# Design review: a minibinder against a Bacillaceae phosphatase domain

The target is a phosphotyrosine protein phosphatase I domain-containing protein from Bacillaceae, and the sequence used may be one domain of it.

Target sequence: MTNVLFVCTGNTCRSPMAEALFRHLCDIDSVDVRSAGVFAVDGSNASHHAIEALKEKGIECIHQSSSLTNELVEWATVILTMTNNHKQAVIDLYPHVGRKTFTLSEYVGEENGEKRDISDPFGGTLAMYRQTLSDLQELIQQLVKKLQK

Starting minibinder, 72 residues: SAEELRVFVRLLHESYFIARRRGVESDLASLTAAYDAFVASLEGDDRAFLESAGEEGKRRFVRVLRVGMDDQ

Here is the predicted structure of the unmutated complex.
Amino acid sequence: MTNVLFVCTGNTCRSPMAEALFRHLCDIDSVDVRSAGVFAVDGSNASHHAIEALKEKGIECIHQSSSLTNELVEWATVILTMTNNHKQAVIDLYPHVGRKTFTLSEYVGEENGEKRDISDPFGGTLAMYRQTLSDLQELIQQLVKKLQK
Amino acid sequence: SAEELRVFVRLLHESYFIARRRGVESDLASLTAAYDAFVASLEGDDRAFLESAGEEGKRRFVRVLRVGMDDQ
Repeated sequence: MTNVLFVCTGNTCRSPMAEALFRHLCDIDSVDVRSAGVFAVDGSNASHHAIEALKEKGIECIHQSSSLTNELVEWATVILTMTNNHKQAVIDLYPHVGRKTFTLSEYVGEENGEKRDISDPFGGTLAMYRQTLSDLQELIQQLVKKLQK
Repeated sequence: SAEELRVFVRLLHESYFIARRRGVESDLASLTAAYDAFVASLEGDDRAFLESAGEEGKRRFVRVLRVGMDDQ
């Protein structure tokens, strides 16, 4: 059983899009996915632009934000953060999970030698959310392939 | 301990949303001042908890706070 946890700050923009994309693209029965935010207000909807960008790709986003908790980090077999700063924050809060905490870009094997943080679309336009979603889709396709091996 | 971590995370969340509402800048000096004001606003066990964390606890708190404030 592989439990994937995506992490960003508020769990309303990037990590809900990552979770929805992963759920859409991954059909492995032994894999589960959740998302959380270091500074989330529990029970919030995903950003309207995040929902709209996903809908344009035919992906339904049914989401309620979750705060990152000890229970969630224990549940996760791998923790995938949107940025290196998020990775640092997770490890600062939960030092015992450092060996299973990576940025998404880092984890999917920087095959071209590129490391990057996922752009924060918060407060931005739908176009910015579309770009962030496109970046996530590329990485999550690689993630699904990695988990199939 | 698990209970101490839960208190730390709760206070960190409270400080974040206050700093967010007040438009605190995300530079280290501004966030350190926000931390000091936050601690001064607390009473009882919560204040004692953060004061007992010392300079190391303050640095850890502010470092995580900055991640949230920068990522807006």

The site on the target includes a loop bearing Phe39, a mostly helical stretch from Asn85 to Tyr94, and a patch around Thr9, Arg14, Asp120 and Phe122. All structures and binding outcomes here are computed rather than measured.

The starting binder lays helix 1 against the target's Phe39, Leu93 and Tyr94. Helix 4 runs past target Ala89 and Asp92, and the tail beyond it reaches target Arg14. Each round alters the best design so far and is compared with it.

## The two contacting helices

Round 1 changes binder His13 to Lys, and the variant behaves in the prediction as an equivalent of the starting design. On helix 1, histidine rests against target Phe39 and hydrogen-bonds to the backbone of target Val38. Lysine keeps the Phe39 contact and bonds to target Ser67 instead, so one polar link seems to stand in for another. Nearby, some packing is added and the salt bridge from binder Arg6 to target Glu71 is lost. His13 stays.

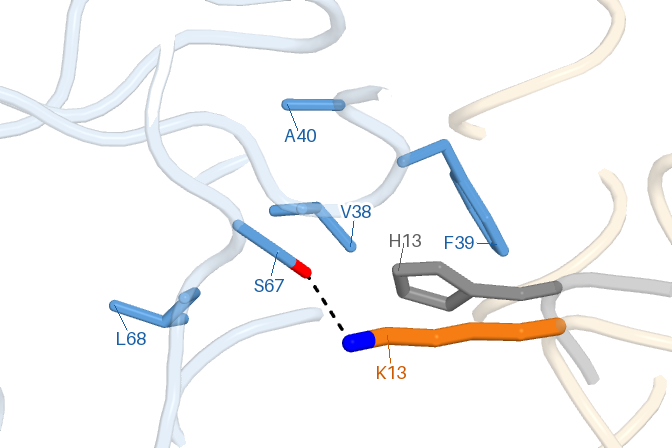
Binder His13 to Lys near target Val38, Phe39 and Ser67, with the old side chain gray, the new one orange and target residues blue. Only one of the repeated predictions is pictured each time, with dashes for its possible hydrogen bonds; some don't hold up in repeat predictions, and the text doesn't count them.

Round 2 changes binder Arg63 to Tyr, which in silico should lower affinity. This helix 4 arginine forms a salt bridge with target Asp92, whereas the neutral tyrosine leans on target Gln88. Other contacts shift in both directions, but the lost charge pairing is the likeliest cost. Arg63 is retained.

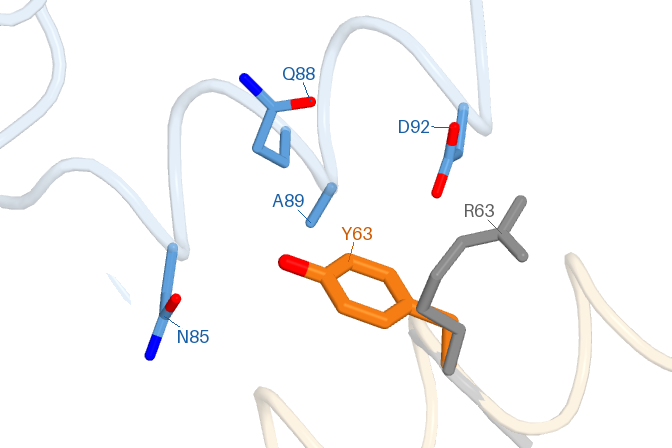
Binder Arg63 to Tyr beside target Gln88 and Asp92.

Round 3 introduces Leu12 to Tyr, Tyr16 to Arg, Arg60 to Leu and Arg63 to Ala, and the binder is predicted to become far weaker. Originally the first two sit against target Phe39, and both arginines engage target Asp92. The variant cannot be placed reliably on the target, so no single change can be blamed. None is kept.

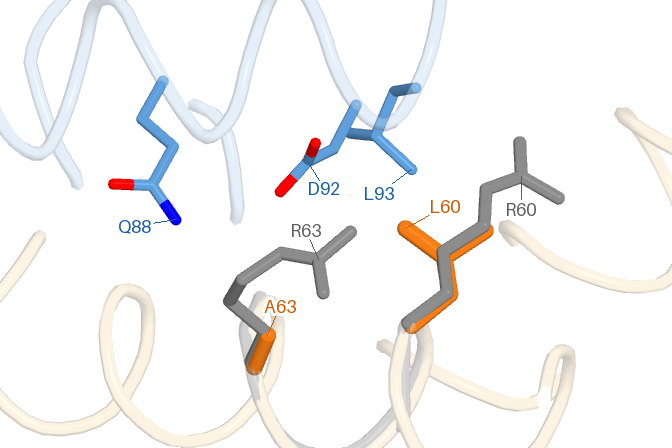
Binder Arg60 to Leu and Arg63 to Ala, laid onto the earlier design's pose near target Asp92 and Leu93.

For round 4, binder Leu65 to Pro, the predicted outcome is a large loss of affinity. Leucine only grazes target Phe39, yet the variant has no dependable binding position. Proline lacks the amide hydrogen that a helix needs, so it probably distorts helix 4 and the contacts along it. Leu65 stays.

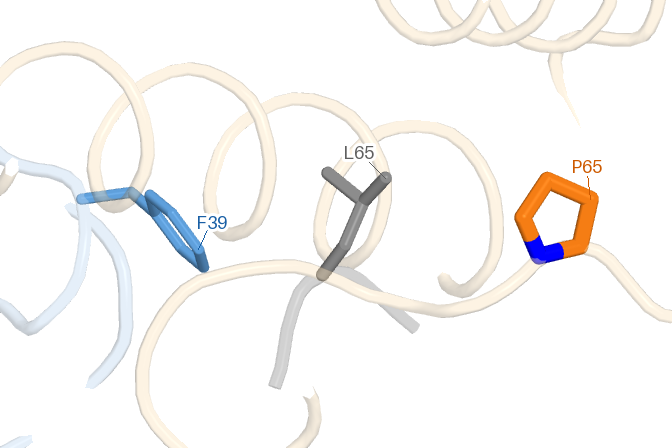
Binder Leu65 to Pro, laid onto the earlier design's pose beside target Phe39.

## The tail and the edge of the interface

Round 5 changes binder Gln72 to Pro, and the modelled variant behaves as an improved binder. Glutamine, at the end of the tail, only brushes target Asp120 and Phe122, while proline settles against the Phe122 ring. Binder Asp71 also adjusts, bonding to target Thr9 through a backbone hydrogen bond. Proline pairs well with aromatic rings, and here its rigidity may steady a loose end. The change is carried forward.

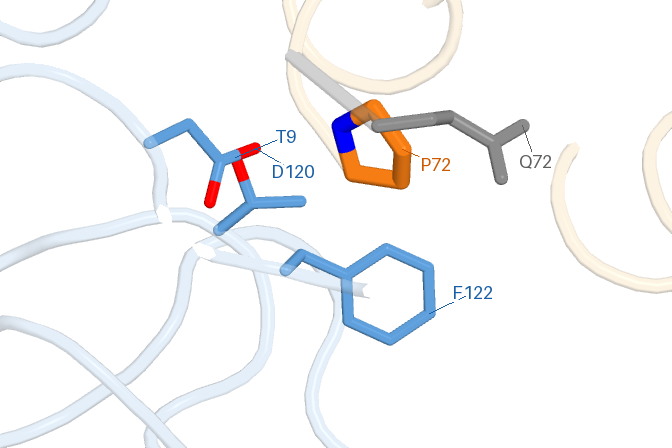
Binder Gln72 to Pro with target Thr9, Asp120 and Phe122.

Round 6 changes binder Arg59 to Gln, which by computation should raise affinity. Neither side chain at this helix 4 position makes lasting contact with the target, so the contacts do not explain the gain. Gln59 joins Pro72 in the best design so far.

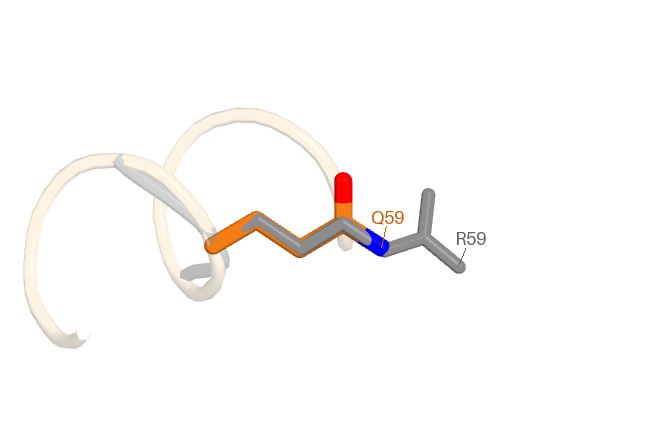
Binder Arg59 to Gln, with no target residue close enough to draw.

## Phe39, the Ala89 helix and their surroundings

In round 7, once Leu12 to Ala is introduced, the binder is expected to become weaker. Leucine on helix 1 presses against target Phe39, while alanine hardly reaches it or target Leu93. Binder Val9 and Phe17 pick up hydrophobic contacts, but binder Arg6 loses its salt bridge to target Glu71. In this setting the new packing apparently fails to cover the losses, and the change is dropped.

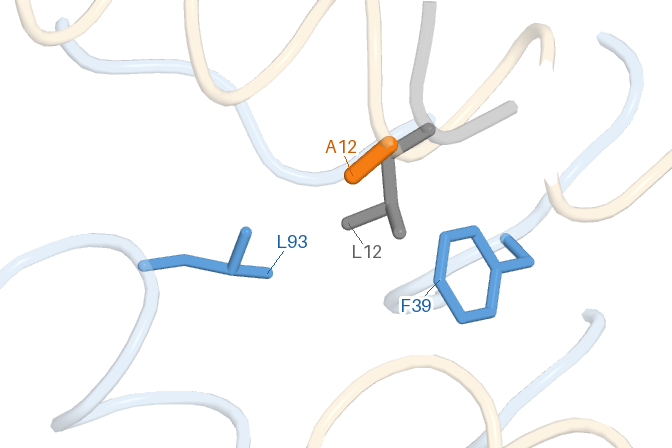
Binder Leu12 to Ala near target Phe39 and Leu93.

Round 8 changes binder Val67 to Gln, with a large predicted loss of affinity. Valine on helix 4 nestles among target Asn85, His86 and Ala89. Glutamine lies against target Gln88 and Ala89 and hydrogen-bonds to the Ala89 backbone. That bond seems a poor return for the close fit of a compact, nonpolar side chain. Val67 stays.

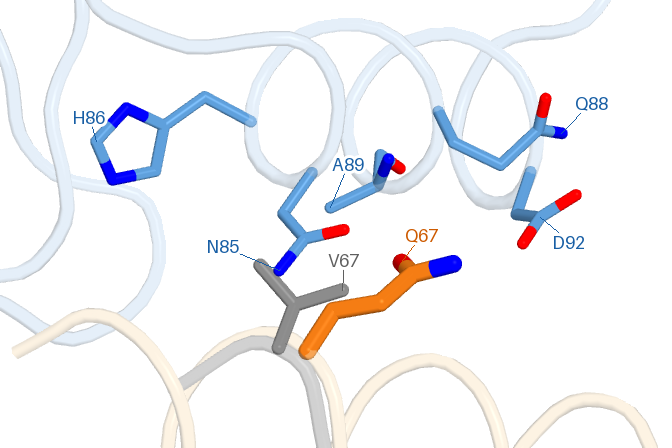
Binder Val67 to Gln among target Asn85, His86, Gln88 and Ala89.

Round 9 combines binder Leu5 to Phe, Val9 to Leu, Leu65 to Phe and Asp71 to Arg, and the variant is modelled as a severely compromised binder. No trustworthy arrangement of the complex emerges. The first three changes add bulk near target Tyr94, Leu93 and Phe39, and the last turns the salt-bridge partner of target Arg14 into a like charge. Repulsion is plausible but not isolated, and the set is discarded.

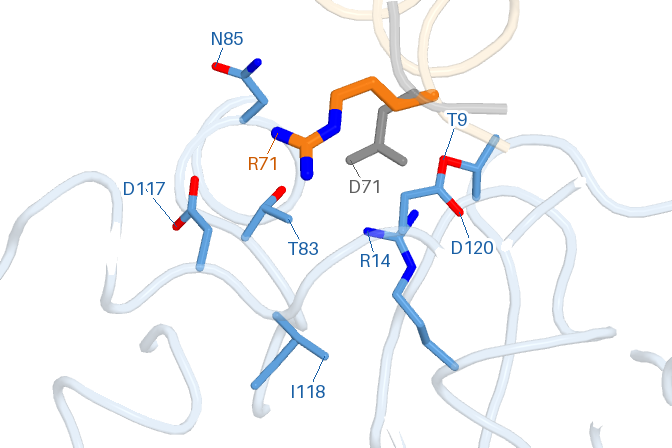
Binder Asp71 to Arg near target Thr9, Arg14 and Asp120.

Round 10 changes binder Phe8 to Tyr, Arg60 to Ala, Arg63 to Ala and Gly68 to Arg, which in silico should lower affinity sharply. The set adds a hydroxyl to the ring that meets target Leu93, removes both arginines at target Asp92, and puts a long charged side chain where glycine skims target Thr9 and Phe39. The variant's placement is uncertain, and any of these could contribute. None is carried forward.

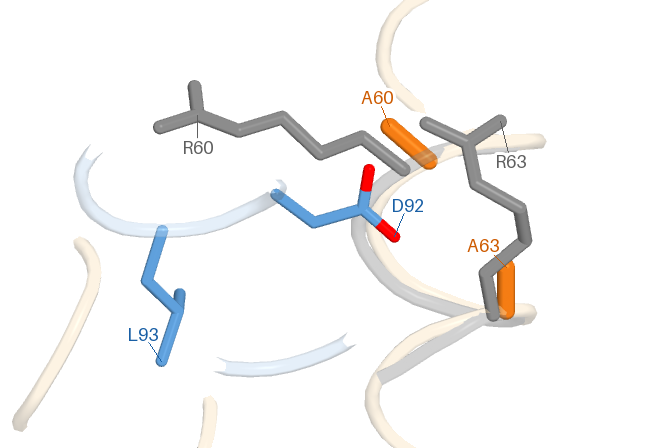
Binder Arg60 to Ala and Arg63 to Ala, laid onto the earlier design's pose by target Asp92 and Leu93.

With Val64 to Ala in round 11, the binder is predicted to become much weaker. Valine on helix 4 touches target Phe39, Ala89, Asp92 and Leu93, spanning the loop and the helix. Alanine retains only a faint contact with Phe39, probably leaving this part of the interface underfilled while its neighbours are unchanged. The change is not kept.

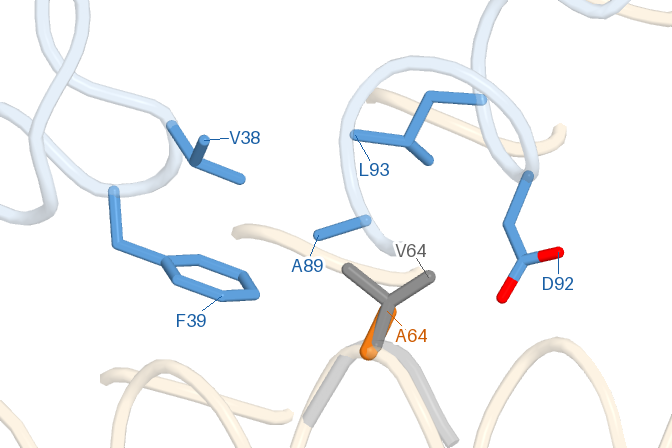
Binder Val64 to Ala with target Phe39, Ala89, Asp92 and Leu93.

For round 12, binder Val67 to Leu, the computed outcome is a large loss of affinity. Leucine keeps target Asn85 and Ala89 but, like glutamine, exchanges His86 for Gln88. Binder Asp71 gains hydrogen bonds, while binder Pro72 comes away from target Phe122. Since both a polar and a nonpolar replacement fare badly, size and shape probably matter more here than hydrophobicity alone. Val67 remains.

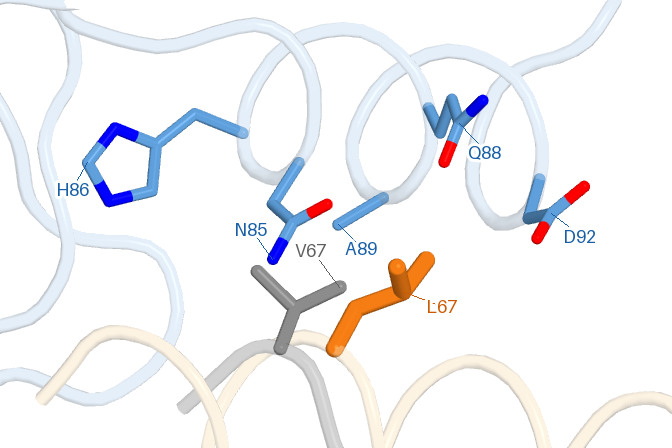
Binder Val67 to Leu among target Asn85, His86, Gln88 and Ala89.

Round 13 combines binder Leu5 to Asn, Leu12 to Ala, His13 to Lys and Val64 to Ala, and the variant behaves in the prediction as an improved binder. Asn5 trades packing against target Tyr94 for a hydrogen bond to the backbone of target Leu93. Lys13 lies along target Phe39 and bonds to target Ser67 and the Leu68 backbone. Ala12 makes little contact, Ala64 now meets target Leu93, and binder Val9 and Phe17 gain hydrophobic contacts.

Alone, each alanine lowers predicted affinity and the lysine is neutral. Together, the smaller side chains may let the helices seat differently and bring the polar groups within reach, although no one change can take the credit. All four enter the best design so far.

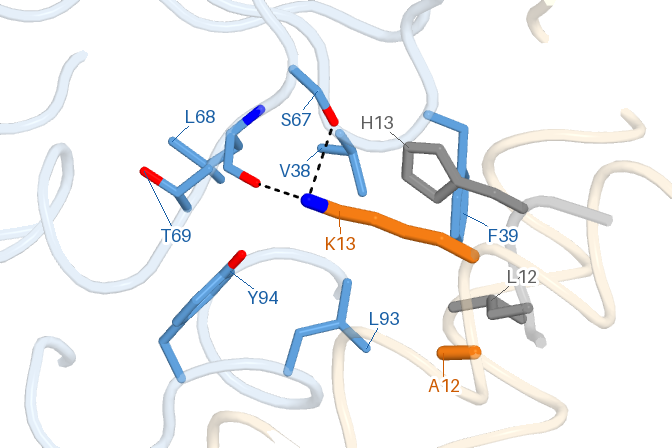
Binder His13 to Lys and Leu12 to Ala near target Phe39, Ser67, Leu68 and Leu93.

## Helix 1 and the neighbouring binder positions

Round 14 changes binder Asn5 to Met, Phe8 to Leu, Ala12 to Leu and Tyr16 to Arg, which by computation should greatly lower affinity. These helix 1 changes remove the amide and the ring that meet target Leu93, restore bulk at position 12, and take an aromatic partner from target Phe39. Without a credible model of the complex their effects cannot be separated, and all are dropped.

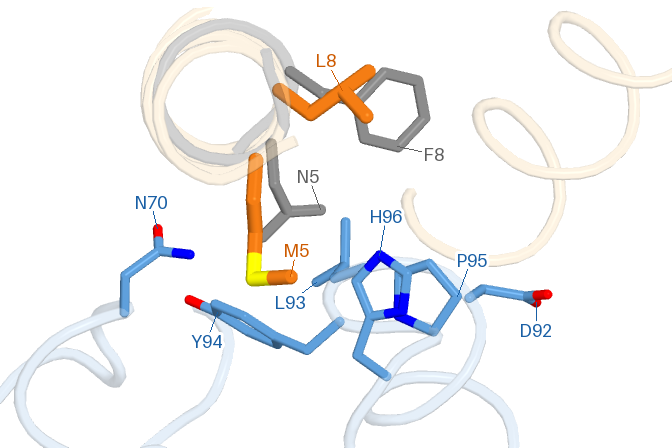
Binder Asn5 to Met and Phe8 to Leu, laid onto the earlier design's pose near target Leu93 and Tyr94.

Round 15 introduces Lys13 to Trp, Tyr16 to Leu, Arg60 to His and Asp71 to Glu, and the binder is expected to become far weaker. It finds no well-defined position on the target. Tryptophan is unlikely to reproduce lysine's hydrogen bonds, leucine offers target Phe39 no ring, histidine may fall short of target Asp92, and glutamate may overreach at target Arg14. These remain possibilities, and the set is rejected.

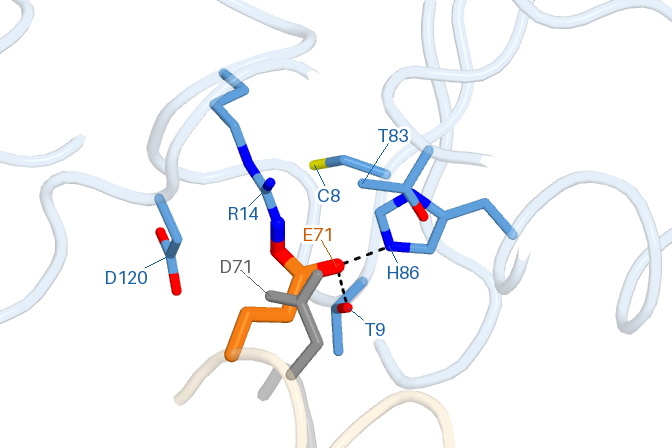
Binder Asp71 to Glu near target Thr9, Arg14, His86 and Asp120.

For round 16, binder Phe61 to Met, the predicted outcome is essentially no change in affinity. Neither residue at this helix 4 position holds a persistent contact with the target, which fits the result. Phe61 stays.

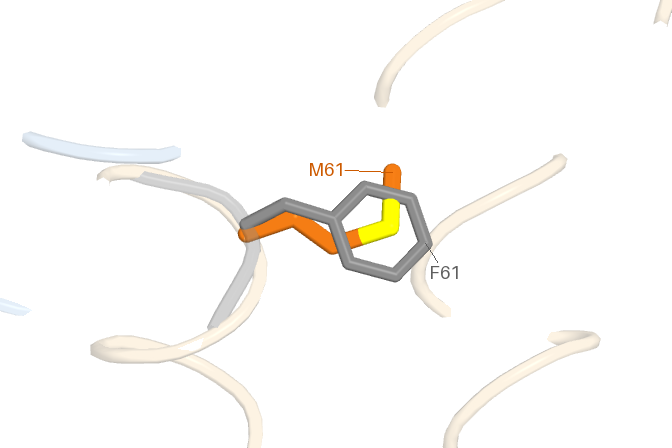
Binder Phe61 to Met, with no target residue near enough to show.

Round 17 changes binder Asn5 to Arg, and the modelled variant behaves as a compromised binder. Arginine stretches along target Tyr94 and His96 but gives up the hydrogen bond to the Leu93 backbone. In this design the short amide's bond appears to be worth more than that packing, and Asn5 is retained.

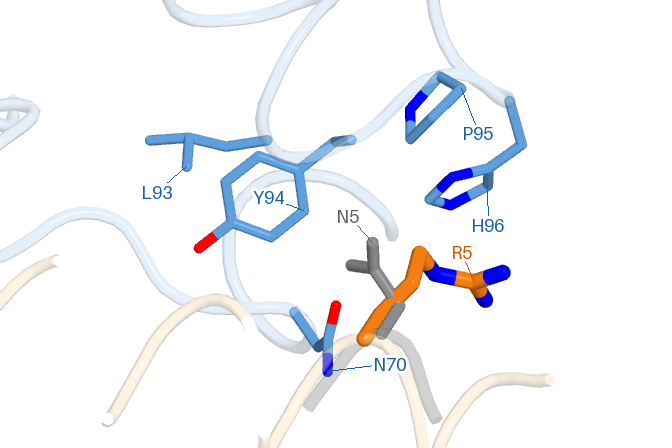
Binder Asn5 to Arg beside target Leu93, Tyr94 and His96.

## The whole interface

The best design overall comes from round 13 and carries Leu5 to Asn, Leu12 to Ala, His13 to Lys, Arg59 to Gln, Val64 to Ala and Gln72 to Pro. It is predicted to bind far better than the starting design, and its interface is modelled with confidence.

Final sequence: SAEENRVFVRLAKESYFIARRRGVESDLASLTAAYDAFVASLEGDDRAFLESAGEEGKQRFVRALRVGMDDP

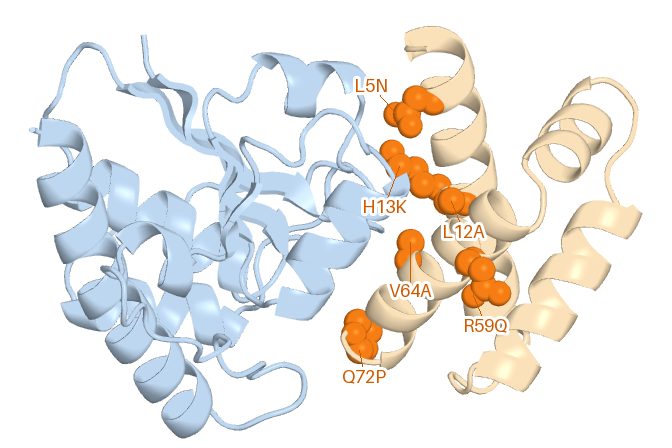
The whole final complex, with the target pale blue, the binder pale orange and side chains that differ from the start as orange spheres.

The predictions favor hydrophobic cover for target Phe39 and Leu93. Binder Tyr16, Phe17, Leu65 and the stem of Lys13 meet the first, while Phe8, Val9 and Ala64 meet the second. Beside these, the favored combination has a short amide at binder position 5 and lysine at 13, both bonding to target backbone. Alanines at 12 and 64 are favored only within that combination, so these positions are best judged together.

Along helix 4, the predictions favor arginine at 63 to pair with target Asp92, and a compact valine at 67. In the tail, they favor proline at 72 against target Phe122. Binder Arg60 at target Asp92 and binder Asp71 at target Arg14 look worth preserving, although, like Phe8 and Tyr16, they are changed only in groups. Glutamine at 59 is preferred to arginine for reasons the contacts do not reveal.

The changes to avoid, by these predictions, are proline within helix 4, longer side chains at 67, arginine in place of Asn5, loss of the charge at 63, and trimming either 12 or 64 on its own.